Client: What chemical problem does prefoldin subunit 2 from Araneidae spiders pose for a binder?

Consultant: The site combines strands, offering backbone hydrogen bonds and hydrophobic side chains, with helices that mix greasy and charged residues. A binder has to complement both surfaces. All structures and binding effects here are computed estimates that only experiments could confirm.

Client: The target sequence is: MSSDNRNYSRQEVKKKFELLRQTQRQLYAEMANAEVQLSDYREVLWALKNSDPAAKCFYSQPGVLVQRTVEEIFPIVVLDKEKLENEIEKLRLRIEEKSREVEQFRATFNIQFLSEEQSQAI

The starting minibinder, which carries every mutation we discuss, is: MAKDYVFEFDELPKYSKNREKLLKLIKELKKELEEDKNLEDKVTIYALRGGFIVVFKDTNDEDILEVAEAFKEVFEKVEEEEEEEEE

Co-folded model of the target and the binder:
């Protein structure tokens, strides 16, 4: 005799699934923002590469603006771009993991659904 | 001779963490350079995460100092507006 409250359990599953989907959407938004920032770095590096190495720059750091030359700042910007590229790779892995979690949750939901219906022709 | 000119702006980290605010700040900086200093053709400003880069073209030390002063004025103006809005 089935005394379980199927509607109650299903509502909990739906809530958890929606939360996972919300997290997944947020990770995709973070990735999109990071890729826009990567485009900013590419533009800056192109500009610096085509500039006089002795030309002067302001480079902002927390709380200060510091004067540097193009040749001094170029490797700094390259390093920062590489850090962003590493963060993008980490985001890609997080997106892959969250996507697997969403799919596993969805598969579990389907299995639980079919089990409650006693496997009729599904 | 390479010298470190350091201009302190305590509020800069807040803007560098939010790209939308950073772009607005850059827009105000460009406007100030155009209207008050007539230096917009000698300066290019790029947004990066963590802040921005200003590249000077065909400038002298006086132009660089004028740009730094313009930036100081814009940073102080934006800071005052944020404090009033919070009150």
């Amino acid at each position: 005799m089935s005394s379980d409250n199927r509607n109650y359990s299903r509502q909990e599953v739906k809530k958890k699934f929606e939360l996972l989907r919300q997290t997944q959407r947020q990770l995709y938004a973070e990735m999109a923002n990071a890729e826009v920032q990567l485009s900013d770095y590419r533009e800056v590096l192109w500009a610096l590469k085509n500039s006089d190495p002795a030309a002067k720059c302001f480079y902002s750091q927390p709380g200060v603006l510091v004067q540097r030359t193009v040749e001094e700042i170029f490797p700094i910007v390259v390093l920062d771009k590489e850090k962003l590229e590493n963060e993008i790779e980490k985001l890609r892995l997080r997106i892959e993991e969250k996507s697997r979690e969403v799919e596993q949750f969805r598969a579990t939901f389907n299995i639980q659904f079919l089990s409650e219906e006693q496997s009729q022709a599904i | 001779m390479a010298k470190d000119y350091v201009f302190e702006f305590d509020e800069l980290p807040k803007y560098s963490k939010n790209r939308e605010k950073l772009l607005k700040l850059i827009k105000e900086l460009k406007k100030e350079l155009e209207e008050d200093k007539n230096l917009e053709d000698k300066v290019t400003i790029y947004a990066l995460r963590g802040g921005f880069i200003v590249v000077f073209k065909d400038t002298n030390d006086e132009d660089i100092l004028e740009v730094a002063e313009a930036f100081k004025e814009v940073f102080e103006k934006v800071e005052e507006e944020e404090e009033e809005e919070e009150e």

What happens with glutamine in place of Phe7 and tyrosine in place of Val67?

Consultant: Predicted affinity falls. Phe7 rests against target Phe58 and forms a backbone hydrogen bond with target Leu65; glutamine does neither. Tyr67 lacks valine's faint touch on target Phe58. The binder shifts and loses backbone bonds to target Gly63 and Gln67, so disturbed strand pairing may be responsible.

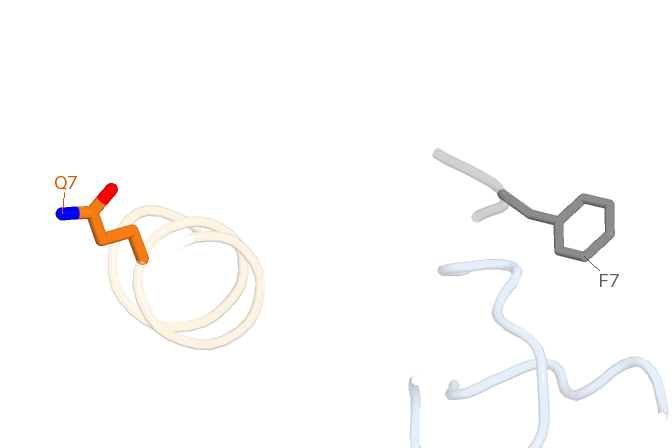
Glutamine in place of Phe7, with the old binder overlaid on the new pose and no target residue near enough to draw; close-ups show old side chains gray, new ones orange and target residues blue. Here and below, any dashes link polar atoms that lie close in one sampled model; only those that persist from model to model count as bonds in the text.

Client: And leucine in place of Tyr5, with proline in place of Ala47?

Consultant: Predicted binding is stronger, making this the current lead. Leu5 keeps tyrosine's backbone bond and packing with target Gln67, while Pro47, like alanine, only grazes target Asp40. These unchanged contacts leave the gain unexplained.

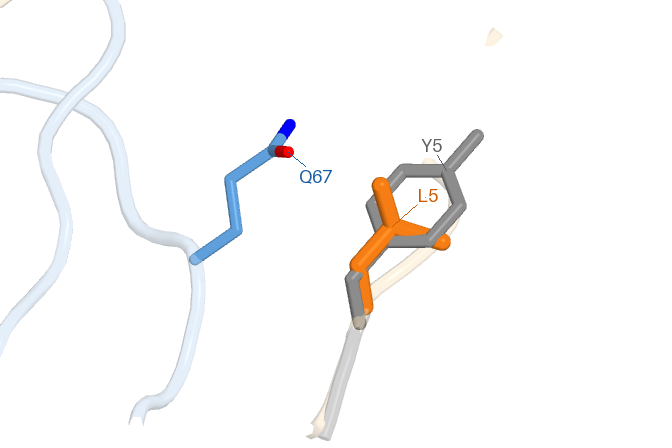
Leucine in place of Tyr5, beside target Gln67.

Client: What about methionine in place of Phe9 and proline in place of Val54?

Consultant: That is expected to hurt. Met9 keeps its loop's contacts with target Gly63 and Leu65 and adds Val64; Pro54 still pairs with target Phe58. However, binder Phe52 loses its hydrogen bonds to target Ser60. Proline, rigid and lacking an amide hydrogen, may distort this strand.

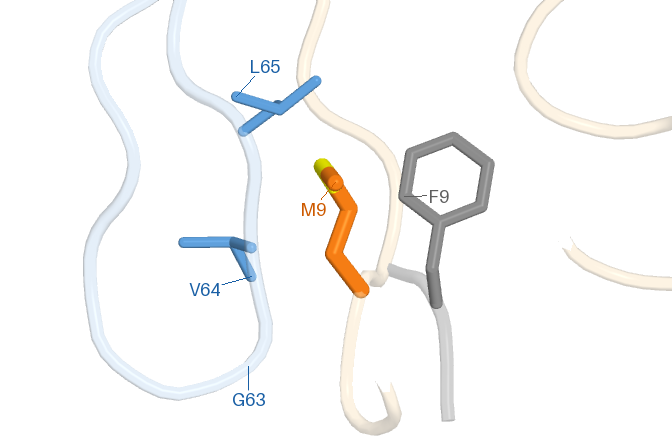
Methionine in place of Phe9, with target Gly63, Val64 and Leu65.

Client: Suppose we put leucine in place of Phe7 and alanine in place of Pro13?

Consultant: Predicted affinity rises, and this becomes the current lead, retaining Leu5 and Pro47. Leu7 preserves the backbone bond to target Leu65 but leaves target Phe58, which binder Phe71 now contacts. Helical position 13 has no lasting contact before or after. Repacking might help, though neither mutation is isolated.

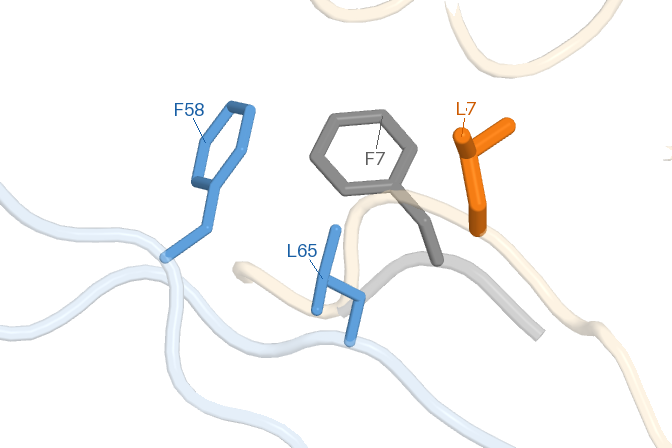
Leucine in place of Phe7, with target Phe58 and Leu65.

Client: How about leucine in place of both Phe52 and Phe56?

Consultant: Predicted binding is essentially unchanged, so the current lead stays. These strand positions keep their backbone bonds to target Ser60 and Lys56 and their packing on target Leu65, Lys56 and Phe58, although Leu56 loses target Cys57. Aromatic rings seem dispensable here.

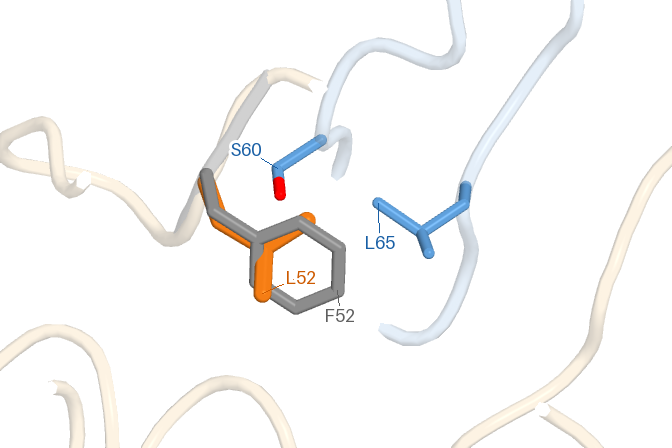
Leucine in place of Phe52, with target Ser60 and Leu65.

Client: And arginine in place of Glu8, with leucine in place of Asp10?

Consultant: The pair is expected to hurt. Both original residues merely brush target Gly63. Arg8 also skims target Val64, Leu10 loses touch, and binder Arg49 stops packing against target Tyr41. Such small changes offer no clear explanation.

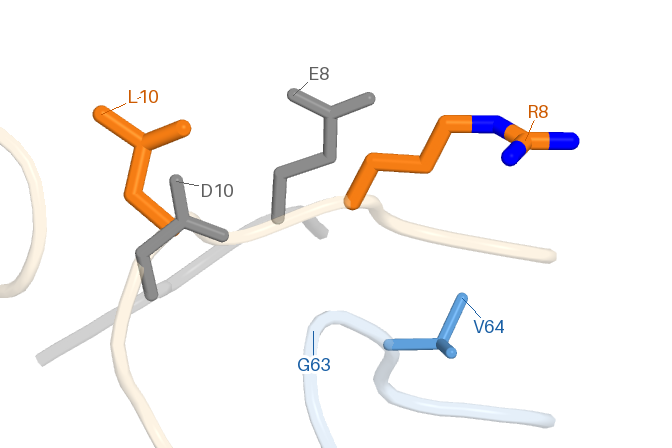
Arginine in place of Glu8 and leucine in place of Asp10, near target Gly63 and Val64.

Client: What does tryptophan in place of Glu8 do, alongside alanine in place of Leu12?

Consultant: Predicted affinity falls sharply. Ala12 loses leucine's packing against target Ser60, and the binder docks differently. Previously peripheral, position 8 now makes backbone bonds to target Phe58 and Ser60 and nestles against Tyr59, Ile73, Ile76 and Val77. Those contacts apparently cannot compensate for abandoning the earlier arrangement.

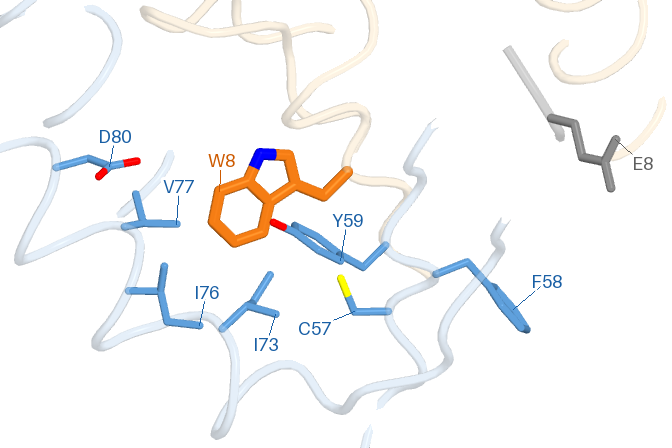
Tryptophan in place of Glu8, with the old binder overlaid on the new pose, near target Phe58, Tyr59, Ile73, Ile76 and Val77.

Client: What if arginine in place of Glu8 accompanies alanine in place of Leu48?

Consultant: Predicted affinity holds level, and neither mutation is kept. Arg8 remains peripheral. Loop residue Leu48 lies against target Tyr41 and Val44, whereas alanine hardly reaches Tyr41. Binder Arg49 gains hydrogen bonds to target Gln37 and Tyr41, perhaps offsetting the lost packing.

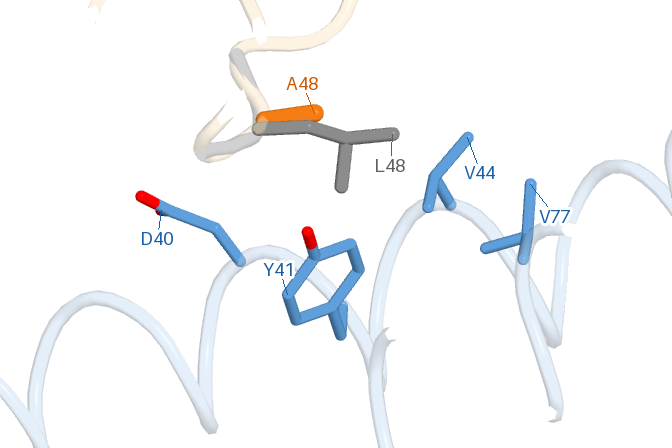
Alanine in place of Leu48, with target Asp40, Tyr41, Val44 and Val77.

Client: And glycine in place of Glu8, with glutamine in place of Arg49?

Consultant: This variant has weaker predicted binding. Gly8 still only skims the target. Arg49 lies along target Gln37, Tyr41 and Leu84 and forms a salt bridge with Glu87. Shorter, neutral glutamine hydrogen-bonds to the first two but loses Leu84 and Glu87. Lost reach and charge may matter, as may glycine's flexibility within a strand.

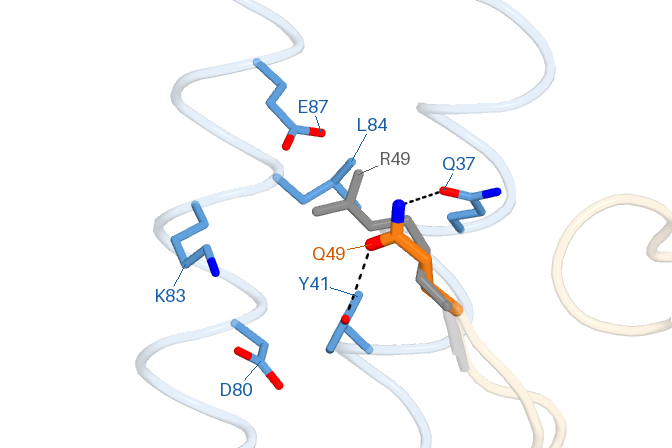
Glutamine in place of Arg49, with target Gln37, Tyr41, Leu84 and Glu87.

Client: How does leucine in place of Phe9 fare with tyrosine in place of Phe71?

Consultant: It is expected to hurt considerably. Leu9 retains the backbone bond to target Gly63 and adds packing there and on Leu65. Helical position 71 moves from target Phe58 to Leu65. Tyrosine's hydroxyl may be awkward among these hydrophobic groups, but the contacts hardly explain so large a drop.

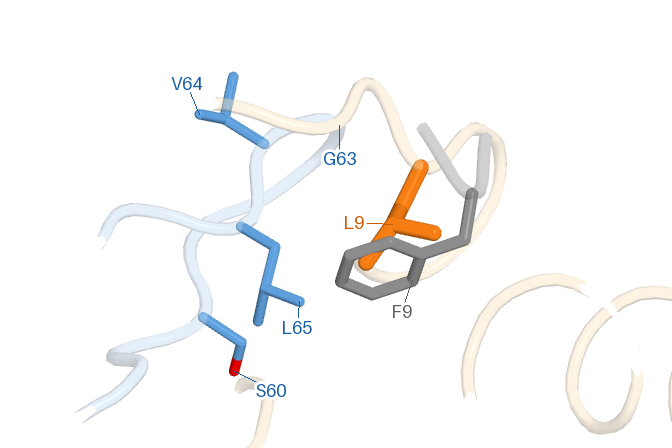
Leucine in place of Phe9, with target Ser60, Gly63, Val64 and Leu65.

Client: What about tyrosine in place of Pro47 and threonine in place of Gly50?

Consultant: Predicted binding is much weaker. Position 47 still grazes target Asp40 and Val44, while Thr50 loses glycine's light touch on target Ser60. Binder Arg19 loses target Val36 and its salt bridge to Asp40, and binder Leu48 leaves target Val44. Replacing proline and glycine plausibly reshapes the loop facing this helix.

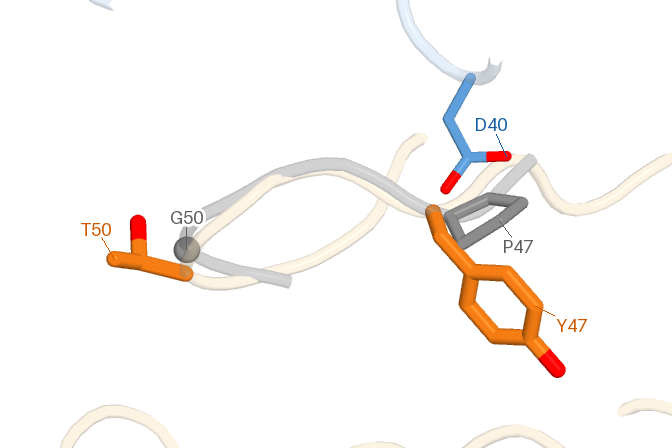
Tyrosine in place of Pro47 and threonine in place of Gly50, with target Asp40.

Client: And serine in place of Phe9, with glutamate in place of Lys77?

Consultant: Predicted affinity barely moves, so the current lead stands. Serine makes the same backbone bond to target Gly63, suggesting the ring is unnecessary. Helical position 77 makes no lasting target contact with either charge.

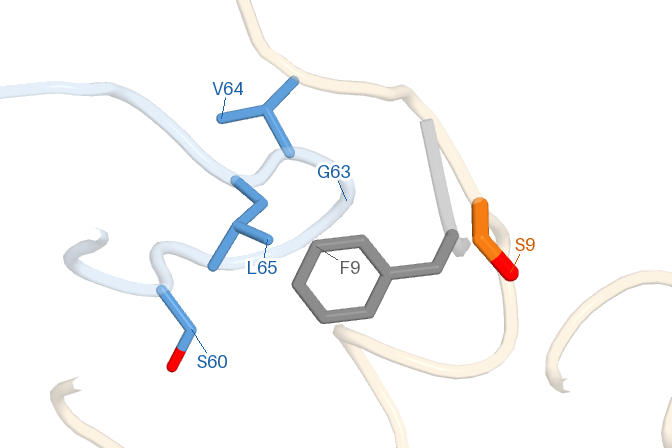
Serine in place of Phe9, with target Ser60, Gly63, Val64 and Leu65.

Client: Suppose we use glycine in place of Leu12 and lysine in place of Arg49?

Consultant: Predicted affinity drops. Gly12 gives up the packing on target Ser60 and could loosen its helix. Lys49 keeps target Gln37, Tyr41 and the Glu87 salt bridge, and bonds to Tyr41 through its backbone, but misses Leu84. Preserving the charge is not enough for this variant.

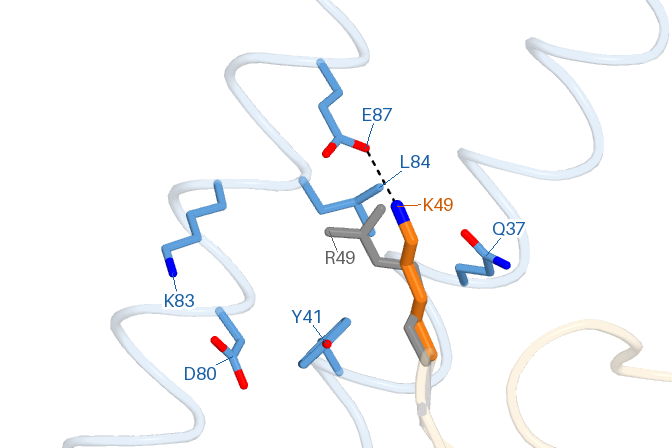
Lysine in place of Arg49, with target Gln37, Tyr41, Leu84 and Glu87.

Client: What about phenylalanine in place of both Leu5 and Tyr46?

Consultant: That is expected to make little difference, and neither is carried forward. In the current lead, Leu5 only brushes target Leu65 and Val66; phenylalanine restores the backbone bond and packing with target Gln67. Phe46 covers target Glu43, Val44 and Ala47 as tyrosine does, so the hydroxyl appears expendable.

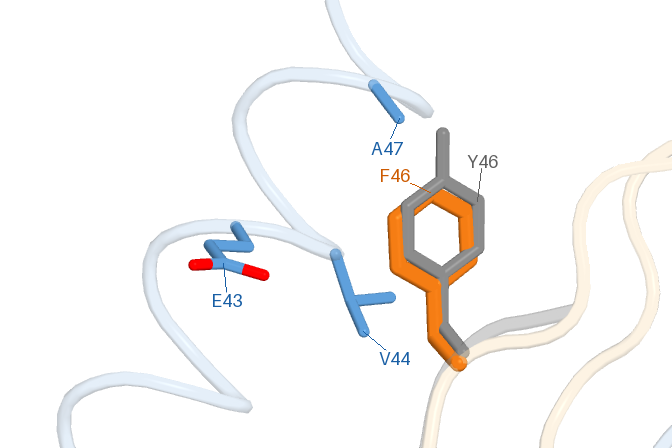
Phenylalanine in place of Tyr46, with target Glu43, Val44 and Ala47.

Client: And methionine in place of Leu7, with leucine in place of Glu8?

Consultant: Predicted affinity falls steeply. Met7 loses the backbone bond to target Leu65, and Leu8 loses its faint contact with target Gly63. Binder Phe9 also forfeits its bond to Gly63, suggesting this strand peels away.

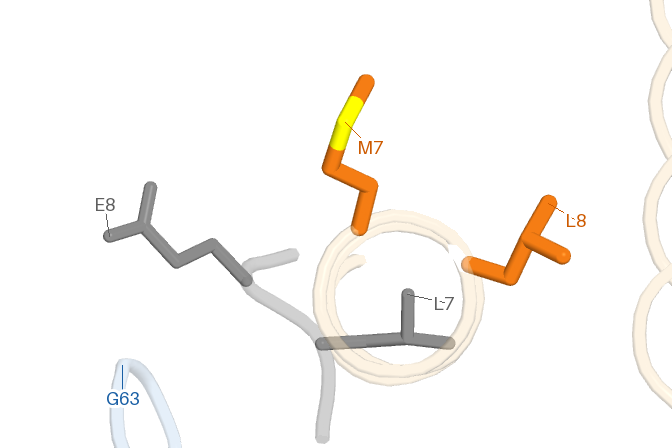
Methionine in place of Leu7 and leucine in place of Glu8, near target Gly63.

Client: How about phenylalanine in place of Leu5 with tyrosine in place of Leu48?

Consultant: Predicted binding weakens. Phe5, like leucine, makes only glancing contacts. Tyr48 keeps target Tyr41, trades Val44 for Tyr59, Val77 and Asp80, and hydrogen-bonds to Asp80. Binder Arg49 switches its salt bridge from target Glu87 to Asp80 and leaves Gln37 and Leu84. The bulky ring may displace its neighbor.

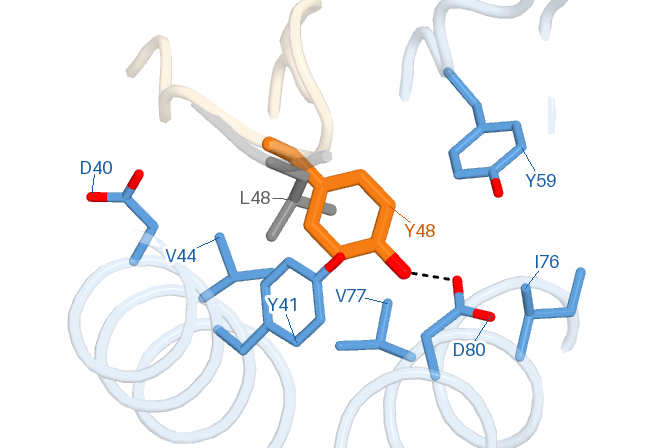
Tyrosine in place of Leu48, with target Tyr41, Val44, Tyr59, Val77 and Asp80.

Client: Which design comes out best overall?

Consultant: The one carrying Leu5, Leu7, Ala13 and Pro47. Its predicted binding is much stronger than the starting design's, with a confidently modelled interface. Its sequence is: MAKDLVLEFDELAKYSKNREKLLKLIKELKKELEEDKNLEDKVTIYPLRGGFIVVFKDTNDEDILEVAEAFKEVFEKVEEEEEEEEE

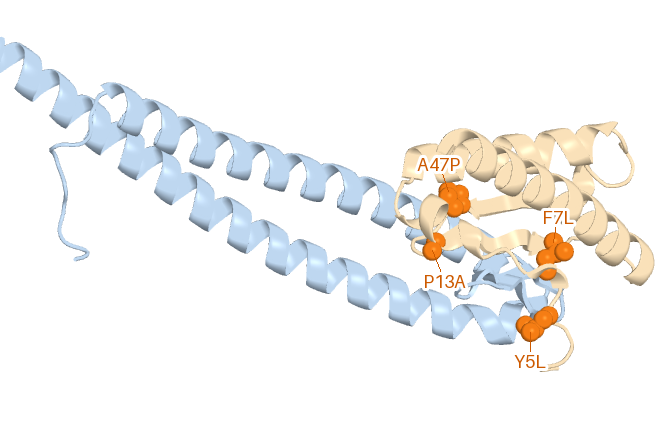
The final complex, with the target pale blue, the binder pale orange and side chains differing from the start as orange spheres.

Client: So what does this target want from a binder?

Consultant: The predictions favor backbone pairing on both strands: binder positions 7 and 9 with target Leu65 and Gly63, and 52, 54 and 56 with target Ser60, Phe58 and Lys56. Leucine suits position 7, position 9 tolerates serine, and 52 and 56 accept leucine or phenylalanine. Hydrophobic binder residues Ile64, Ala68 and Phe71 cover target Phe58, while Leu12 rests on target Ser60.

Against the helices, they favor an aromatic ring at binder position 46, a modest hydrophobic residue at 48, and arginines at 19 and 49 reaching target Asp40 and Glu87.

Since the mutations come in pairs, the cautions are tentative: avoid proline at 54, tyrosine at 48 or 71, shrinking Leu12, replacing Pro47 and Gly50 together, and changes around 7 and 8 that break strand pairing.